Biochemist: Our target is PaaJ, a phenylacetate-CoA oxygenase subunit from the Terrabacteria group.

Its sequence is MVRAAAIAAEVRDPEMPMLTLADLGVLRGVEERGRTVVVTITPTYSGCPAMATMRDDLVHRLADAGYAARVEVSLTPAWSSDWITERGRQALRDHGLSAPGPAPRRAGPIPLTLLPTARAVTCPRCGSVRTELTSEYGATACKALYRCAGCLEPFEHVKEI

Our 66-residue minibinder starts as GENREAAALFREVHYFMRRLAQGERPSRREVRRLFRRAHRFMRRHPGNPFVDFLRQALRQLARRLQ

Co-folded model of the target and the binder:
């Protein structure tokens, strides 16, 4: 019997499919109650519209293994990019993205619009720290666009939260 | 669109939860407006895939406001 937690941990983020929910740190719990399973996820900050897709994939995969699954959302504690695992960070780099650095400490309300870190971001292709922000928004609001002065390639950086 | 509206409502509930976690309380007027908008959306679009998530988020917000 494949455990429900193992199945849930393999579901991927449809916005960043190189990352599993476990890699992203959004999978908060899996409770088995006989043949039923309650999976708890926490949304990332951006409100990326992937949650319905992740729920459907969780339910489908667990049903294939004989479970009736329900997906619940927890908003506390708030997701932080610090929760991304080292395996997840490596998967980002392997796919040409820069992984987030330490999440900033905030002394007040968290803004609805995130800004990228001011610190130098390391190029995921060549390792140079000579990189420049070119747009506050990459393909999604969760990412920023940079250019490496070392290898002259553009890349996206996953923003700290 | 419908899904864009649902996502915006969910983000606003999430934002209120973060404000509360930091010790800031939304006004009663802001809260009532958000709940009315969210409930109206759910009545108009009961089959929308975000409805269940939005309902769960509103329950959590209501608990935090008590």
């Amino acid at each position: 019997m494949v455990r429900a937690a193992a199945i849930a941990a393999e579901v991927r983020d449809p916005e960043m499919p190189m990352l599993t929910l476990a890699d992203l740190g959004v999978l908060r719990g899996v409770e088995e109650r006989g043949r039923t399973v309650v999976v708890t996820i926490t949304p990332t900050y951006s409100g990326c519209p992937a949650m319905a897709t992740m729920r459907d994939d969780l339910v489908h995969r667990l049903a294939d293994a004989g479970y009736a699954a329900r997906v619940e959302v927890s908003l506390t504690p708030a997701w932080s990019s610090d929760w991304i695992t080292e395996r997840g960070r490596q998967a980002l780099r392997d796919h040409g993205l820069s992984a987030p650095g330490p999440a900033p400490r905030r002394a007040g309300p968290i803004p609805l619009t995130l800004l990228p870190t001011a610190r130098a971001v390391t190029c995921p292709r060549c390792g140079s720290v000579r990189t420049e922000l070119t747009s506050e928004y990459g393909a999604t609001a969760c990412k920023a666009l940079y250019r490496c002065a070392g290898c002259l390639e553009p890349f996206e950086h996953v923003k700290e939260i | 669109g419908e899904n864009r509206e649902a996502a915006a409502l969910f983000r606003e509930v999430h934002y209120f939860m973060r404000r509360l976690a930091q010790g800031e309380r939304p006004s009663r007027r802001e809260v009532r407006r958000l709940f009315r908008r969210a409930h109206r959306f759910m009545r108009r679009h009961p089959g929308n895939p975000f409805v269940d998530f939005l309902r769960q988020a509103l329950r959590q917000l209501a608990r935090r406001l008590q």

Where does it sit?

Structural biologist: Across the target strand from V71 to S74, a helix bearing M51 and R55, and nearby loops. Binder helix 3 meets the strand and helix, while helix 1 mostly faces the loops. All structures and binding outcomes here are computed predictions, not measurements.

Biochemist: What happens to binding if we go with R18L and F53V?

Structural biologist: It is predicted to get far weaker. Binder R18 originally hydrogen-bonds to the target's W79 backbone, and F53 nestles among target M51, R55, V71 and V73. The candidate has no reliable placement, and either shorter side chain could be responsible. The starting design remains our template, the best so far.

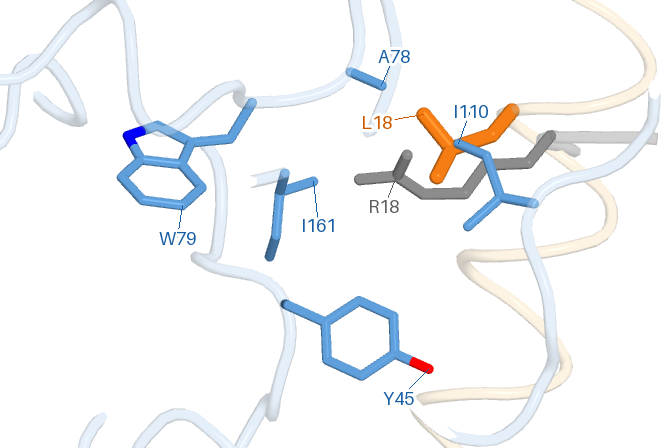
R18L near target A78 and W79, with the old side chain gray, the new one orange and target residues blue. These views use one predicted model apiece and draw its polar contacts as dashes; the text follows the consensus of the predictions, so the two can differ.

Biochemist: Can the candidate with Y15E and E24M out-bind the template?

Structural biologist: No, it is predicted to tie, so the template stays. Binder position 15 shifts from target L112 to P109, and position 24 from target P109 to G108. R18 loses its hydrogen bond, but both replacements still find the loop, perhaps explaining the tolerance.

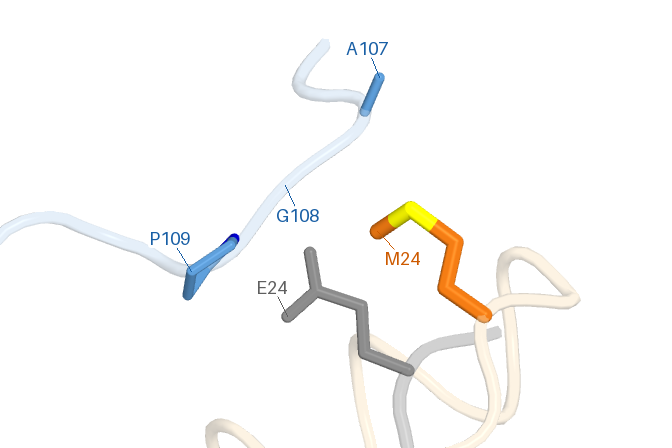
E24M beside target A107, G108 and P109.

Biochemist: True or false: F50M with Q56W would boost affinity.

Structural biologist: False; predicted affinity drops sharply. In the template, F50 rests against target P49, and Q56 lies against target E72 while hydrogen-bonding to the V73 backbone. This candidate cannot be placed confidently, so its contacts are unknown.

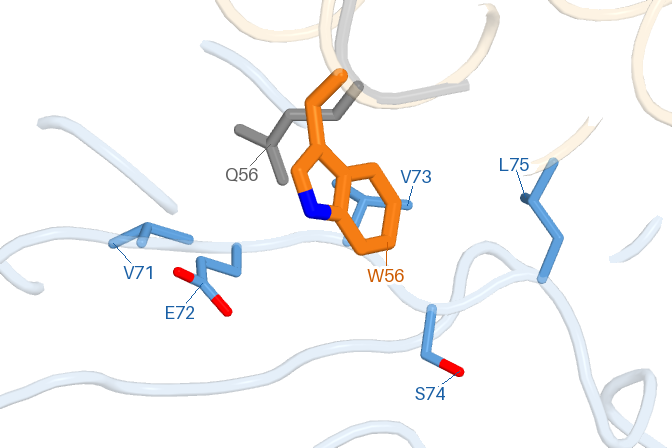
Q56W laid onto the template's pose, beside target E72 and V73.

Biochemist: What happens with R18W and Q60Y?

Structural biologist: Modelled binding gets much weaker. Binder R18 and Q60 both hydrogen-bond to target backbone, the latter at V73 and L75. Bulky rings may be unable to reproduce those bonds, though no dependable pose emerges to show it.

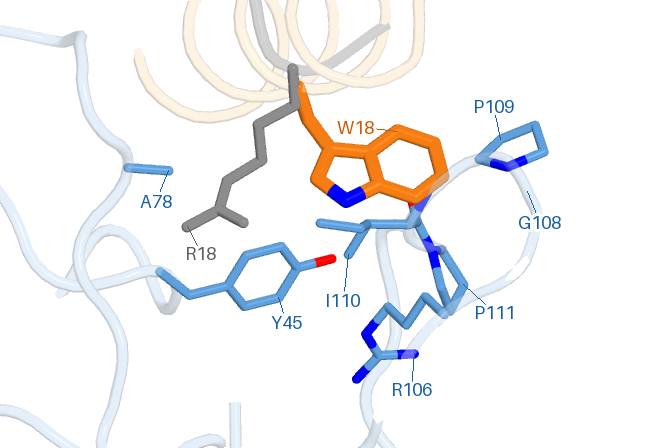
R18W laid onto the template's pose, near target Y45, A78 and I110.

Biochemist: Can F50Y alone out-bind the template?

Structural biologist: No, it falls short in the prediction. It adds just a hydroxyl to the ring touching target P49, yet the binder's placement becomes uncertain. The contacts don't say why.

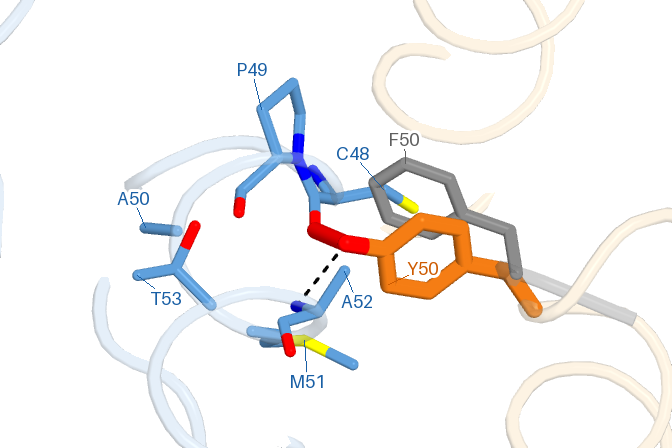
F50Y near target C48, P49 and M51.

Biochemist: True or false: Q56W by itself would raise affinity.

Structural biologist: False; computed affinity falls steeply, with no trustworthy pose. This mutation is damaging even without F50M. Glutamine's slender amide probably reaches the target's V73 backbone in a way an indole cannot.

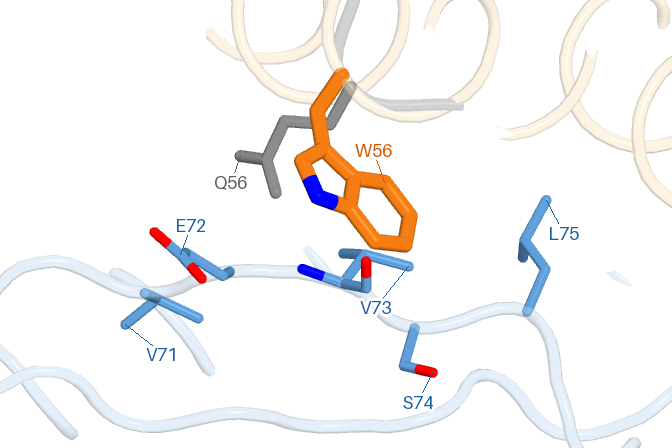
Q56W overlaid on the template's pose, along target V71 to L75.

Biochemist: What happens if we choose Q22N and F50D?

Structural biologist: Predicted binding improves, making this the template. Binder position 22 moves from target I110 to A107, D50 only grazes target P49, M51 and A52, and Y15 gains target G108 and P109. Hydrogen bonds to target W79 and R55 disappear. The F50 ring seems dispensable, but neither mutation can take sole credit.

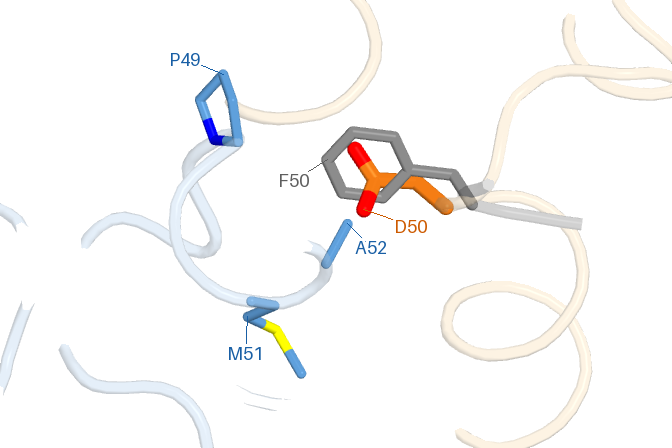
F50D beside target P49, M51 and A52.

Biochemist: Can Q56M with Q60L out-bind that template?

Structural biologist: No, it is predicted to fall far short, and its placement is unresolved. Both binder glutamines hydrogen-bond to the backbone along the target strand. Methionine and leucine side chains cannot replace those bonds, which likely leaves that backbone unsatisfied.

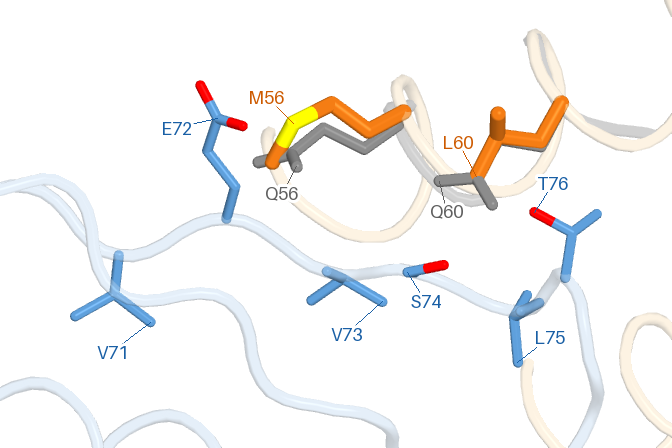
Q56M and Q60L laid onto the template's pose, along target V71 to T76.

Biochemist: True or false: F10W would boost affinity.

Structural biologist: True, predicted affinity goes up, and W10 joins the template. F10 had no persistent contact in the preceding template. W10 reaches target P43, G47, M51 and L75 and hydrogen-bonds to the T44 backbone, so the larger ring plausibly fills this patch better. Binder Y15 also shifts toward target I110, P111 and L112.

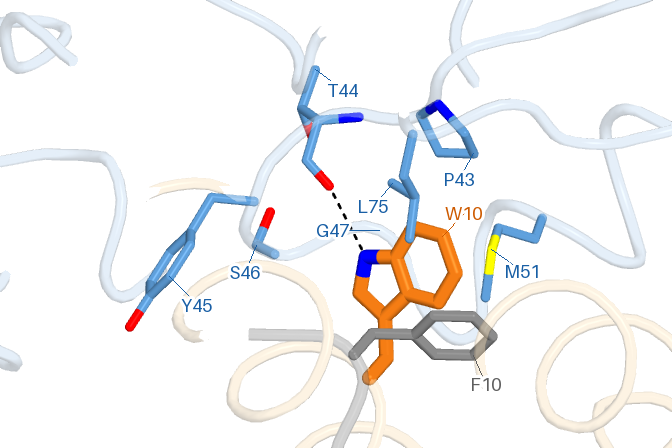
F10W among target P43, T44, G47, M51 and L75.

Biochemist: What does E24V do to binding?

Structural biologist: It weakens it, according to the prediction. Binder E24 touches target P109 and hydrogen-bonds to the I110 backbone, whereas V24 keeps no lasting contact. Valine is probably too short, and its side chain cannot hydrogen-bond.

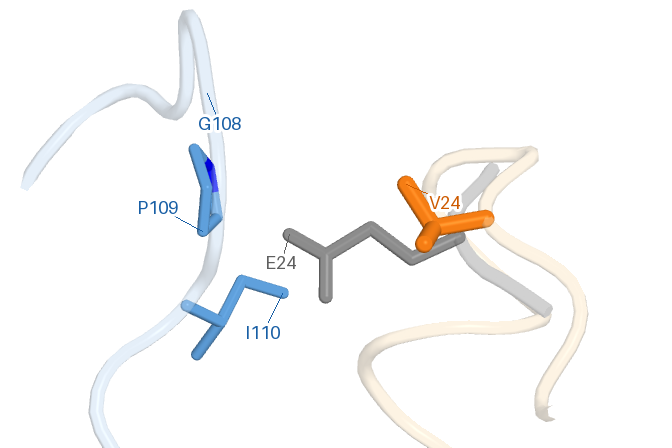
E24V near target G108, P109 and I110.

Biochemist: Can N22L with Q60H beat the template?

Structural biologist: No, expected binding is far weaker, without a convincing pose. Binder N22 bonds to the target's G108 backbone, and Q60 to its V73 and L75 backbone. Leucine lacks polar side-chain atoms and histidine presents them differently, so losing either amide could matter.

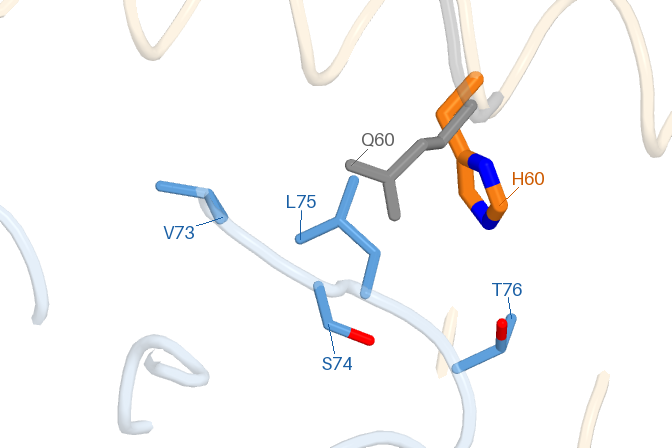
Q60H beside target V73, S74 and L75.

Biochemist: True or false: R11Q with V13L would increase affinity.

Structural biologist: True, computed affinity rises, and both enter the template. Binder position 11 still lies against target Y45, and 13 still just brushes target L75. Elsewhere, binder H14 gains a bond to the target's W79 backbone and Y15 gains target A107 and G108, while W10 and Y15 lose their hydrogen bonds. These trades don't clearly explain the gain.

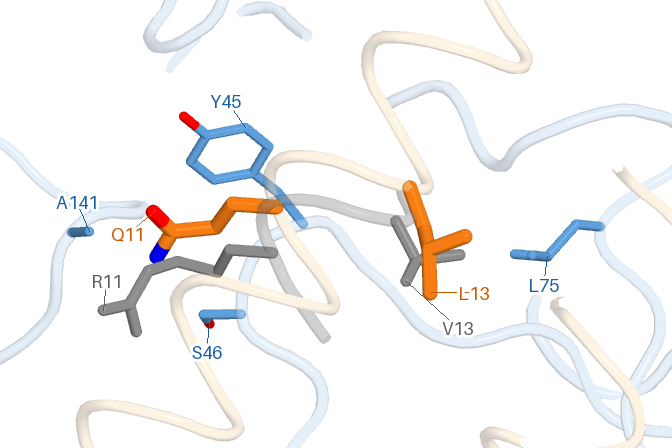
R11Q and V13L with target Y45, S46 and L75.

Biochemist: What happens with A7S and D50Y?

Structural biologist: Predicted binding gets far weaker. S7 newly skims target C48. Where D50 hardly reached target M51, Y50 presses against target C48 and P49 and bonds to the C48 backbone. However, binder R18 loses target A107, and A57 loses target L75. Perhaps the ring nudges the binder out of position, though S7 could contribute.

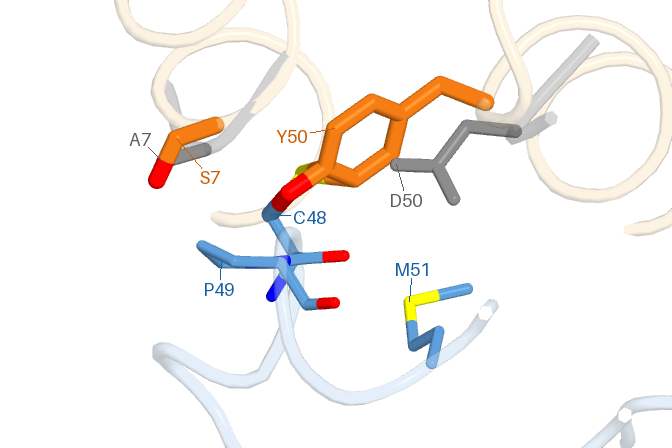
D50Y and A7S near target C48, P49 and M51.

Biochemist: Can F53M with Q56F out-bind the template?

Structural biologist: No, it falls far short in the prediction, with no credible placement. The binder gives up both the ring against target M51, R55 and V73 and an amide bonded to the V73 backbone. That fits the earlier Q56 results, leaving F53M's share unknown.

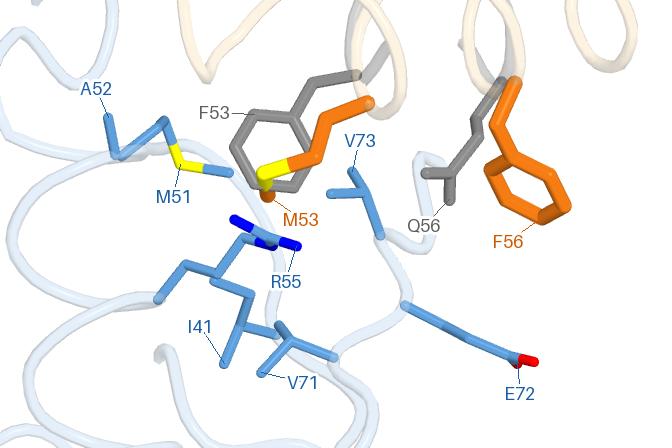
F53M and Q56F with target M51, R55, E72 and V73.

Biochemist: True or false: A6V with R18K would boost affinity.

Structural biologist: True, modelled affinity goes up, giving a new template. Binder position 6 has no regular target contact either way. K18 keeps arginine's positive charge and its contact with target A107, but loses A78. The contacts don't account for the improvement.

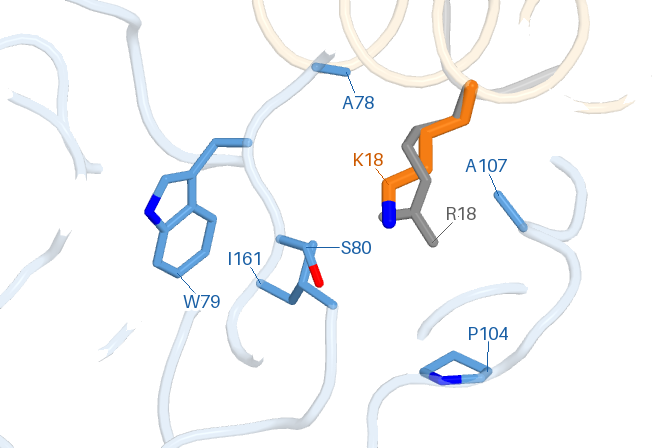
R18K near target A78, W79 and A107.

Biochemist: What happens if we go with A21E and L34F?

Structural biologist: Nothing really; predicted binding is roughly unchanged, so neither is kept. Unlike alanine, E21 reaches target P77 and A78, bonding to the latter's backbone, while binder position 34 stays off the interface. Binder W10, H14 and R64 lose target M51, A78 and T76 respectively, possibly cancelling any benefit.

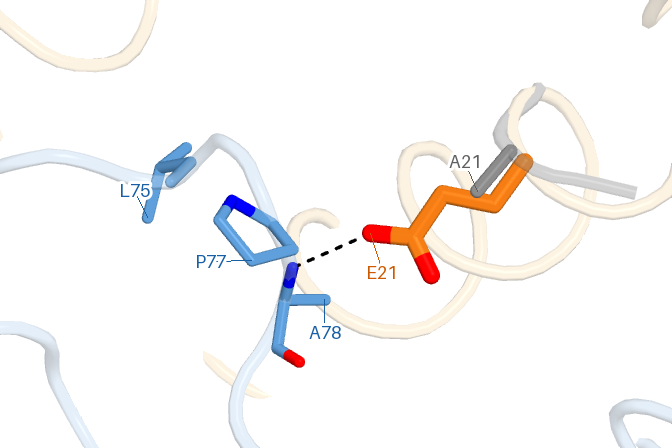
A21E beside target L75, P77 and A78.

Biochemist: Which design comes out best overall?

Structural biologist: The one carrying A6V, F10W, R11Q, V13L, R18K, Q22N and F50D. It is predicted to bind far better than the start, with a confidently modelled interface.

Its sequence is GENREVAALWQELHYFMKRLANGERPSRREVRRLFRRAHRFMRRHPGNPDVDFLRQALRQLARRLQ

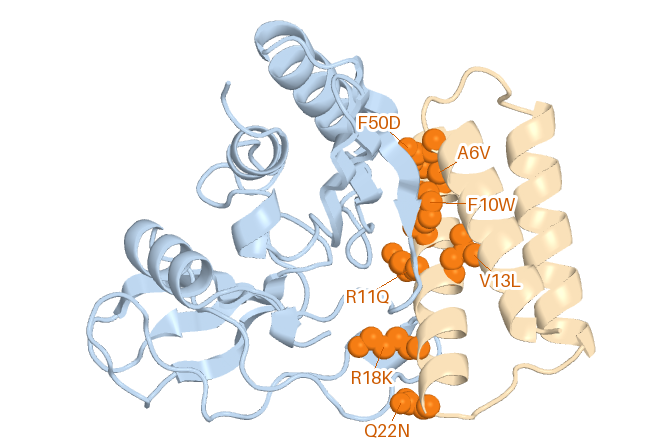
The final complex, with the target pale blue, the binder pale orange and mutated side chains as orange spheres.

Biochemist: So what does this target want from a binder?

Structural biologist: On binder helix 3, the predictions favor glutamines at 56 and 60, hydrogen-bonding to the target backbone at V73 and L75. Beside them, aromatic F53 covers the patch around target M51 and V73. Of these three, only position 56 was changed alone.

On helix 1, they favor tryptophan at 10 against target P43 and M51. The best design also sets Q11 against target Y45, H14 at the target's W79 backbone, and Y15 along target A107 to I110. Polar K18, N22 and E24 meet that same loop, with E24 forming a salt bridge to target R106.

They argue against replacing the helix 3 glutamines with greasy or aromatic side chains, and against valine at 24 or tyrosine at 50, where the best design has a small aspartate. Leucine and tryptophan at 18 look risky too, though both came with other mutations. Overall, the predictions favor keeping polar partners for the target strand's backbone, with aromatic bulk on the hydrophobic patch beside it.